Side-chain swaps in a nanobody against RuvA

The site on RuvA, a subunit of the Holliday junction branch migration complex from Bacillota, posed a problem of mixed chemistry. Its helices set aliphatic side chains beside charged and amide groups, and an adjoining loop exposed polar backbone. A binder had to cover the greasy surface without stranding polar groups away from water. All structures and effects here were computed: a prediction of the interface, not an assay, decided each outcome.

Target sequence: MYAYIRGKVVSRQTDFIILDNQGIGYKIQAAPALLERFPGRGEEAVIHTHFYVREDTQALFGFPSAEELNMFELLLTVSGIGPKVASAIVGAMSPSHFALAVITGDIKTLTGIRGIGRKGAERMILELRDKLKGTDVPAASAGGSFADAIGTGSQSEAINALMVLGYSGSEAAKAVTAVYTPECGLEDLIRQALRHLSR

Starting nanobody: EVQLQESGGGLVQAGGSLRLSCAASGSISGSIFDGWYRQAPGKQREVVAVILLFTLELYVDSVKGRFTISRDNAKNTVYLQMNSLKPEDTAVYYCNVRLYGGGVTDEWGKGTLVTVSS

Here is the predicted structure of the unmutated complex.
């Protein structure tokens, strides 16, 4: 129903923002991390929205970008994921990092998000990868790579992502191992591994 | 059901540029896969560029740095910008799109012919 709302910021709380549009105050739910990216009180904002409606619930969920809104709506198609969990996921990781996690099967990164257990993360990756079955991915090293890469561990996931980008398994494994730290996010791990490979 | 129409092909000299368009008959804002493919004479169709899960752009090695895939949701169109064209890029180019809600035709279109002369 509402693709976006443009308005003046009237109130910003821990998990929602109120926009005034010509005398209508829209209460828009958003993850705390996303709320920090909206303008302050008295300033104009454009918020991408999803109008969530069920028999007992009506709410607007808000996002700073169309990509984050798309990620949220995709997550709502996953069994067992409701709007609060989907909003939390979008608040916890970028769309790029999320896409890489799904493609590489990075369950551990997803379980780091509050409200997501291992079984929920496994279901998310499985169902989202199933939506991509039958698509073709350009990859020089890919002979069956990403569609078969129901891998485990963040290092395995990074290695598979590098192989999709055209590196050999041995090149990818060596680079990932060389730059890996427990604190490193998958996107940063891949970035650092790519930097290592270009030296 | 959303249908796709390729256009923008033509004859161009090596080193030239073309932009291909894949116009959709409806909204593609829910796209989880956007792909450009090509089929050279006597060869099988191959994927050359994709956008996965809204943001992740992947390219076959032979076009990296020369081709850019993009999407304009307001125009319901997927683009392939082709720069520094080579004779080996000569092919019929096709697009495909997959929405998380379904509703895109599975049939390949006629494509758009790109001919790169030396």
């Amino acid at each position: 129903m509402y693709a976006y709302i443009r308005g003046k910021v009237v109130s910003r709380q821990t998990d929602f923002i109120i926009l005034d549009n010509q005398g209508i105050g829209y209460k828009i739910q958003a993850a705390p991390a996303l709320l920090e990216r909206f303008p302050g009180r008295g300033e104009e904002a454009v918020i991408h929205t999803h109008f969530y409606v069920r028999e007992d619930t009506q709410a607007l969920f808000g996002f700073p970008s169309a990509e984050e809104l798309n990620m949220f709506e995709l997550l709502l198609t996953v069994s067992g994921i409701g709007p609060k969990v989907a909003s939390a996921i979008v608040g916890a990781m970028s769309p790029s990092h999320f896409a890489l996690a799904v493609i590489t099967g990075d369950i551990k990164t997803l379980t780091g998000i509050r409200g997501i257990g291992r079984k929920g993360a496994e279901r998310m990756i499985l169902e989202l990868r199933d939506k991509l079955k039958g698509t073709d991915v350009p990859a020089a090293s890919a002979g069956g790579s990403f569609a078969d890469a129901i891998g485990t561990g963040s290092q395995s996931e990074a290695i598979n992502a590098l192989m999709v980008l055209g590196y050999s398994g041995s090149e990818a494994a060596k680079a990932v191992t060389a730059v890996y730290t427990p604190e490193c996010g998958l996107e940063d791990l891949i970035r650092q591994a790519l930097r290592h490979l270009s030296r | 059901e959303v249908q796709l129409q390729e256009s923008g092909g033509g004859l161009v000299q090596a080193g030239g540029s073309l932009r291909l368009s894949c116009a959709a008959s409806g909204s593609i804002s829910g796209s989880i896969f956007d792909g450009w493919y090509r089929q050279a004479p006597g060869k099988q169709r191959e994927v050359v560029a994709v956008i996965l899960l809204f943001t992740l752009e992947l390219y076959v090695d032979s076009v990296k740095g020369r081709f850019t895939i993009s999407r304009d949701n307001a125009k319901n169109t997927v683009y392939l910008q082709m720069n520094s064209l080579k004779p080996e890029d000569t092919a019929v180019y096709y697009c495909n799109v997959r929405l998380y809600g379904g509703g895109v035709t599975d049939e390949w279109g006629k494509g758009t012919l790109v001919t790169v002369s030396s």

Residues were numbered sequentially along each chain, not by an antibody scheme. Every swap was in the binder, and each mutant was made from the running best and compared with it.

Ser29→Asp, in CDR1, ranked about level with the starting design. The serine's backbone had hydrogen-bonded to target Asn70, which the aspartate only grazed, and binder Tyr100 lost its hydrogen bond to target Glu73. Neither bond appeared decisive in this setting, and the swap was not kept.

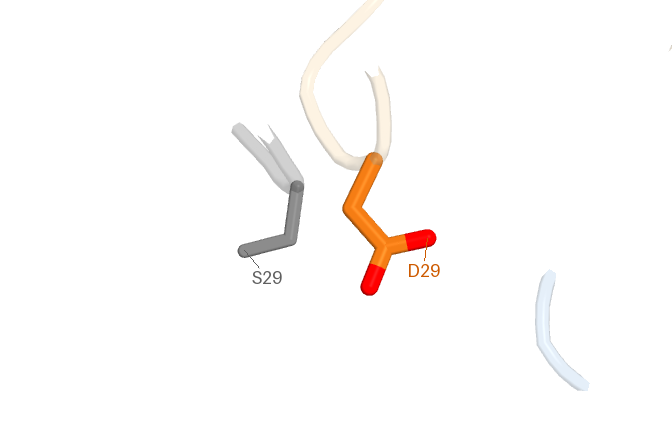
Ser29→Asp, with the old side chain gray and the new one orange; target residues, blue in other close-ups, were too distant to draw. Dashes in these pictures mark polar contacts in a single prediction; only those that persist from model to model count as bonds in the text.

Leu53→Val, in CDR2, was predicted to weaken binding. Leucine had lain against target Ala99, Val102 and Leu132, whereas valine met Phe98 and Ala99. One carbon shorter, it probably could not span this hydrophobic patch between helices, and leucine stayed.

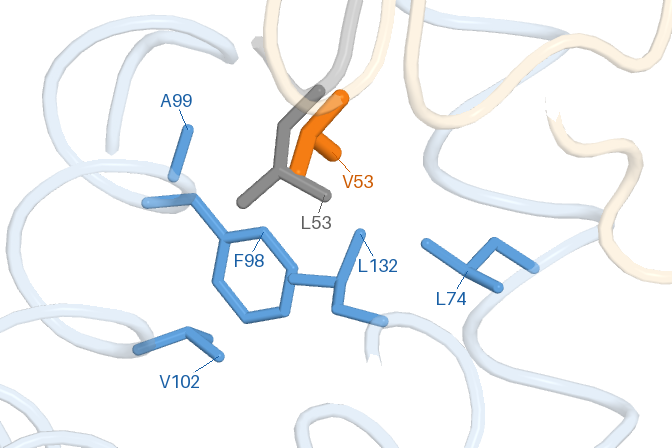
Leu53→Val with target Leu74, Phe98, Ala99, Val102 and Leu132.

Phe33→Arg + Thr55→Arg + Leu58→His + Tyr100→Leu, spread over all three CDRs, scored far below the starting design. Binder Arg33 traded the ring's contact with target Thr135 for a hydrogen bond to the Leu132 backbone. Binder Arg55 leaned on target Glu67, which threonine had only brushed, and binder Leu100 kept target Leu74 and Thr77 but lost Glu73. The pose shifted, taking binder position 58 from target Pro138 to Leu165, Tyr167 and Leu194, and the framework lost contacts with target Asp136 and Pro138. Leaving that loop was a plausible cost, but no single swap could be blamed, and all were dropped.

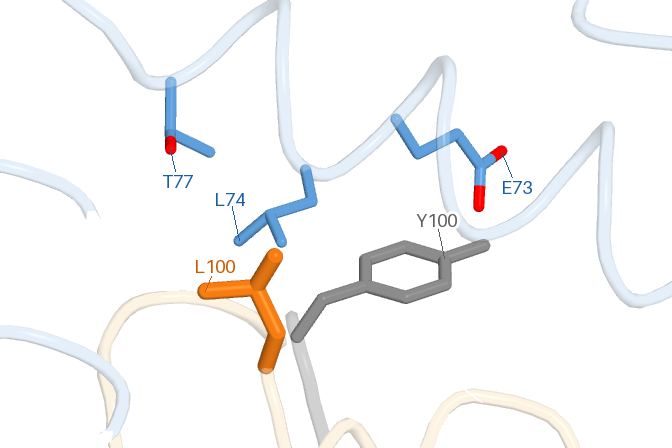
Tyr100→Leu with target Glu73, Leu74 and Thr77, the old binder laid onto the new pose.

The calculation strongly disfavored Ile32→Ser, in CDR1. Isoleucine had nestled among target Leu74, Lys131 and Leu132, while serine scarcely reached the latter two. A small hydroxyl side chain was presumably a poor cover for two leucines and the hydrocarbon stem of a lysine. The starting design remained the running best.

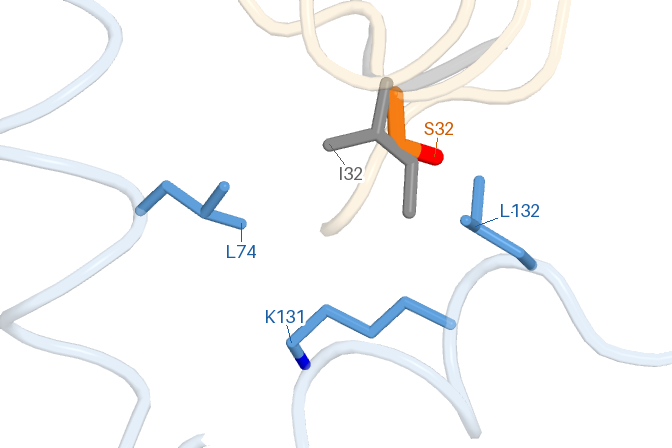
Ile32→Ser with target Leu74, Lys131 and Leu132.

Leu53→Phe was predicted to strengthen binding and became the running best. The ring retained leucine's contacts with target Ala99, Val102 and Leu132 and added Leu74, Ile103 and Leu128. Next door, binder Leu52 gained target Leu132 and Val137. Fuller coverage of the nonpolar patch apparently outweighed the loss of the hydrogen bond between binder Tyr100 and target Glu73.

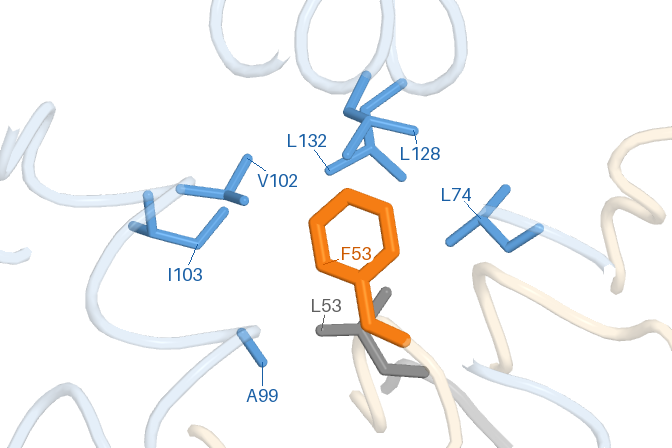
Leu53→Phe with target Leu74, Ala99, Val102, Ile103, Leu128 and Leu132.

Ile32→Ser, now made alongside binder Phe53, ranked far worse and was discarded. The pose moved, and serine formed a hydrogen bond to the backbone of target Lys131 in place of isoleucine's contacts with Leu74, Lys131 and Leu132. Neither that bond nor the larger ring at position 53 made up the loss, which suggested that position 32 needed nonpolar bulk of its own.

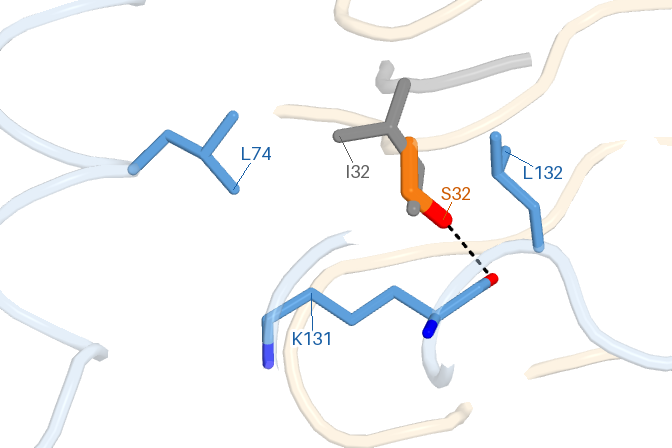
Ile32→Ser in the Phe53 binder, with target Leu74, Lys131 and Leu132.

Phe33→Tyr, in CDR1, scored above the running best and was carried forward. Phenylalanine had rested on target Thr135; tyrosine also touched Leu132 and Asp136 and hydrogen-bonded to the Asp136 backbone. Framework Tyr37 gained a bond to that same backbone, although binder Thr55 lost one to target Ser96. The added hydroxyl seemed to suit a loop, where peptide groups are often free to take partners.

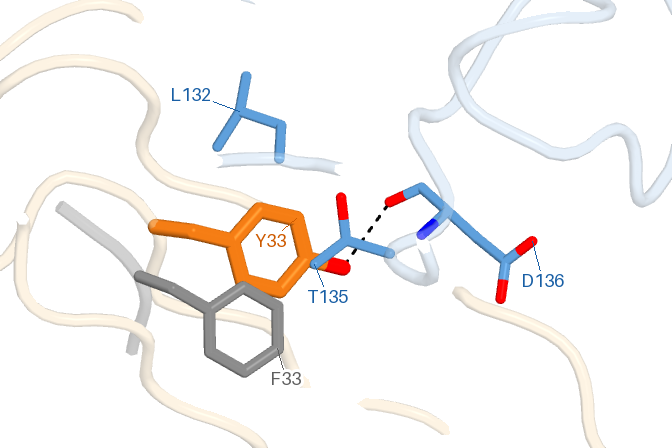
Phe33→Tyr with target Leu132, Thr135 and Asp136.

Phe53→Ile left the ranking essentially unchanged, so phenylalanine stayed. Isoleucine held target Ala99, Val102, Ile103 and Leu132 but gave up Leu74 and Leu128. In the framework, Val47 gained target Val137 and Val60 lost target Pro138. An aromatic ring was evidently not required. Since isoleucine and leucine are equal in size, shape probably mattered too: isoleucine, like phenylalanine, reached target Ile103, which leucine and valine had not.

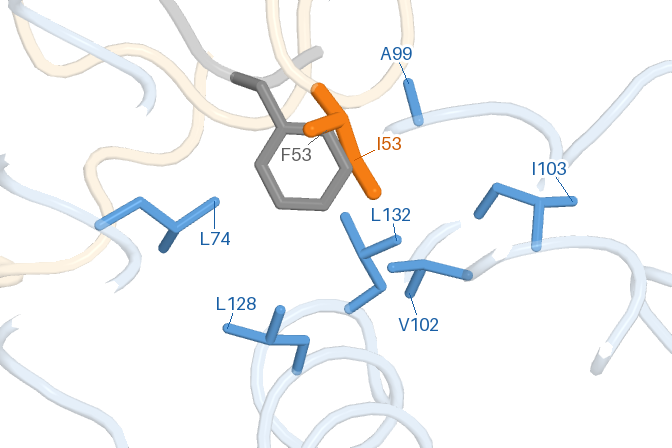
Phe53→Ile with target Leu74, Ala99, Val102, Ile103, Leu128 and Leu132.

Tyr33→Lys was neither favored nor disfavored, and tyrosine was retained. Lysine lay along target Thr135 and hydrogen-bonded to it, replacing tyrosine's broader contact and its bond to the Asp136 backbone. Among other adjustments, binder Tyr37 lost a bond to target Asp136, while binder Leu52 and Leu58 gained target Phe146 and Ser141, respectively. The tie suggested that a long side chain donating a hydrogen bond to this loop could serve with or without a ring.

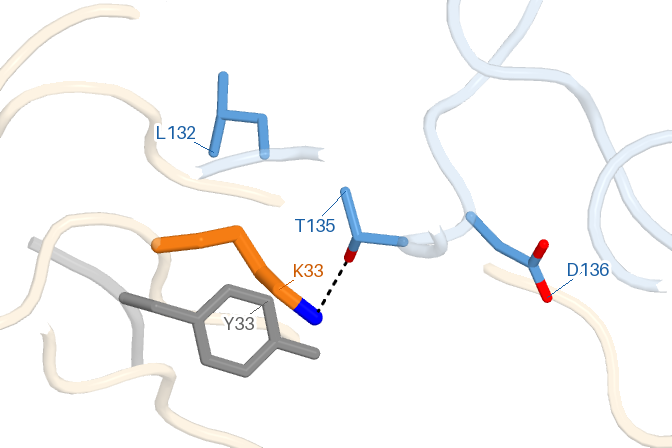
Tyr33→Lys with target Leu132, Thr135 and Asp136.

Ile32→Val + Tyr33→Leu + Leu56→Thr + Leu58→Val was predicted to weaken binding greatly and was set aside. The mutant could not be placed reliably, so its contacts were unknown. Previously, binder Ile32 and Tyr33 had flanked target Leu132, while in CDR2 Leu56 had met target Ala99 and Leu58 target Pro138. Every swap made a side chain smaller, so a cumulative loss of packing was a reasonable guess.

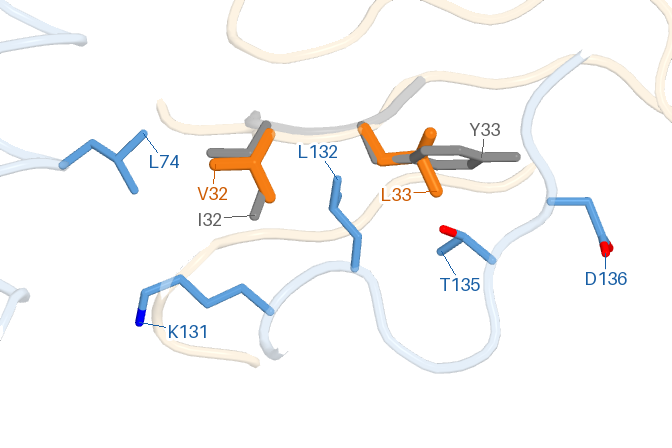
Tyr33→Leu + Ile32→Val laid onto the earlier pose, with target Leu74, Lys131, Leu132, Thr135 and Asp136.

Val50→Ile + Phe53→Glu + Asn96→Ile + Tyr100→Glu ranked far worse, gave no dependable pose and was not kept. In the running best, binder Val50 had touched target Pro138, and binder Asn96 had only skimmed target Thr135. The glutamates were the chemical suspects: in the old pose, one would have buried a charge in the hydrophobic patch, and the other would have faced the like charge of target Glu73. Neither was tested alone.

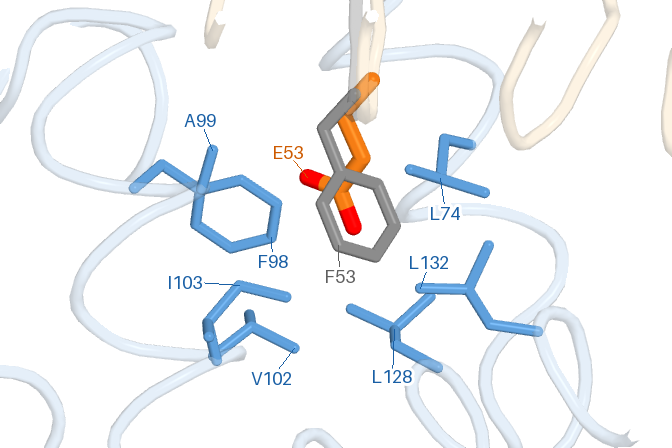
Phe53→Glu laid onto the earlier pose, with target Leu74, Phe98, Ala99, Val102, Ile103, Leu128 and Leu132.

Ser29→Arg + Gly30→Arg + Phe54→Gln + Tyr100→Phe was favored by the calculation and became the running best. Both CDR1 arginines formed salt bridges with target Glu73, where serine had offered a backbone bond to target Asn70 and glycine no steady contact. In CDR2, Gln54 gave up the ring's contacts with target Met71 and Leu74 but hydrogen-bonded to Asn70. In CDR3, Phe100 lacked the hydroxyl that had bonded to target Glu73, yet still covered Glu73, Leu74 and Thr77 and added Asn70.

The pose shifted as well. The backbones of binder Ser31 and Phe53 bonded to target Asn70, while the Phe53 ring left target Ile103 and Leu128. Better pairing with the helix's polar groups probably explained the gain, but the credit belonged to the four swaps together.

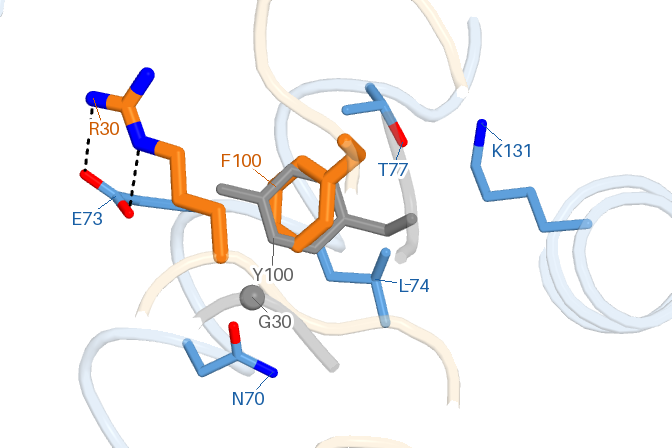
Tyr100→Phe + Gly30→Arg with target Asn70, Glu73, Leu74, Thr77 and Lys131.

Leu56→Phe scored below the running best, and leucine was kept. It had touched target Ala99 and Leu100, whereas the ring met only Leu100. Binder Phe53 lost its backbone bond to target Asn70, and binder Thr55 exchanged a bond to the backbone of target Ser96 for one to its side chain. The bulkier, more rigid ring may have nudged CDR2 out of place.

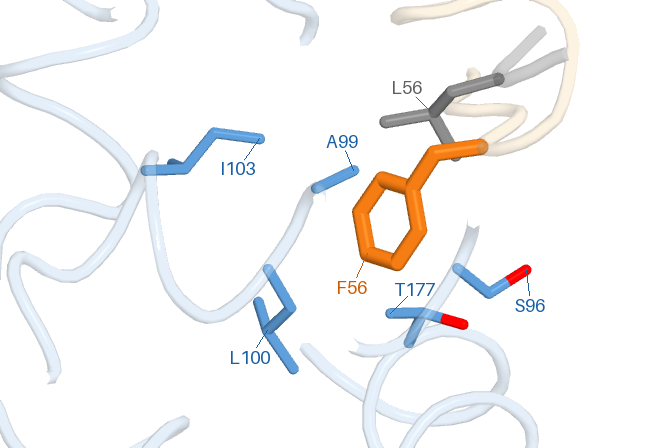
Leu56→Phe with target Ser96, Ala99, Leu100, Ile103 and Thr177.

Arg29→Gln + Ser31→Arg + Leu58→Ile + Arg98→Ala was heavily disfavored and was dropped. No trustworthy pose emerged to explain why. The swaps removed a charged partner of target Glu73 and altered the residues meeting target Asn70 and Pro138. They also cut back Arg98 of CDR3, which had bonded to the backbones of target Lys131 and Lys133 and lain against Thr135. Losing that arginine could have been costly, though its share was not isolated.

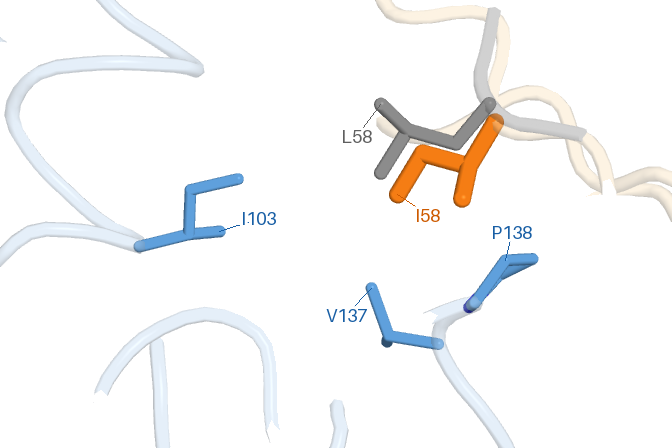
Leu58→Ile laid onto the earlier pose, with target Ile103, Val137 and Pro138.

Arg30→Lys + Ser31→Leu + Tyr33→Arg + Leu58→Phe ranked worse and was not adopted. Binder Lys30 touched target Glu73 without arginine's salt bridge, while binder Leu31 preserved the backbone bond to target Asn70. Unlike tyrosine, binder Arg33 found no lasting partner, and in a shifted pose binder Phe58 left target Pro138 for Phe146 and Thr177. The framework lost contacts with target Asp136, and binder Ile32 lost target Leu132. As in the earlier mutant that changed position 33 to arginine and put a ring at 58, slipping off the loop seemed a likely cause.

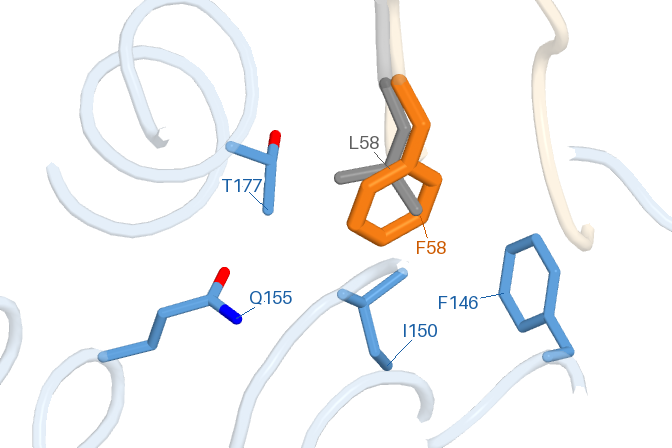
Leu58→Phe with target Phe146, Ile150, Gln155 and Thr177, the old binder laid onto the new pose.

The best design overall carried Ser29→Arg + Gly30→Arg + Phe33→Tyr + Leu53→Phe + Phe54→Gln + Tyr100→Phe. It ranked far better than the start, and its interface was predicted with confidence.

Final nanobody: EVQLQESGGGLVQAGGSLRLSCAASGSIRRSIYDGWYRQAPGKQREVVAVILFQTLELYVDSVKGRFTISRDNAKNTVYLQMNSLKPEDTAVYYCNVRLFGGGVTDEWGKGTLVTVSS

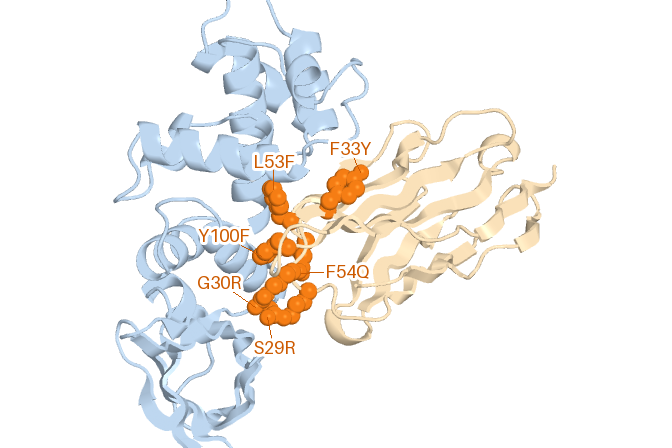
The final complex, with the target pale blue, the binder pale orange and the side chains that differ from the start as orange spheres.

The predictions favored a hydrophobic center, with binder Ile32 against target Lys131 and Leu132, phenylalanine or isoleucine at binder position 53, and leucine at 56. Toward the target loop they favored a hydrogen-bonding tyrosine or lysine at binder position 33, in designs that retained binder Tyr37, Val47, Leu58 and Arg98. Around target Asn70 and Glu73 they favored binder Arg29, Arg30, Gln54 and Phe100, supported only as a set. The single swaps to avoid were serine at 32, valine at 53 and phenylalanine at 56. Less certainly, the combined mutants argued against shrinking several contact residues at once, placing acids at 53 and 100, removing Arg98, or pairing arginine at 33 with a ring at 58.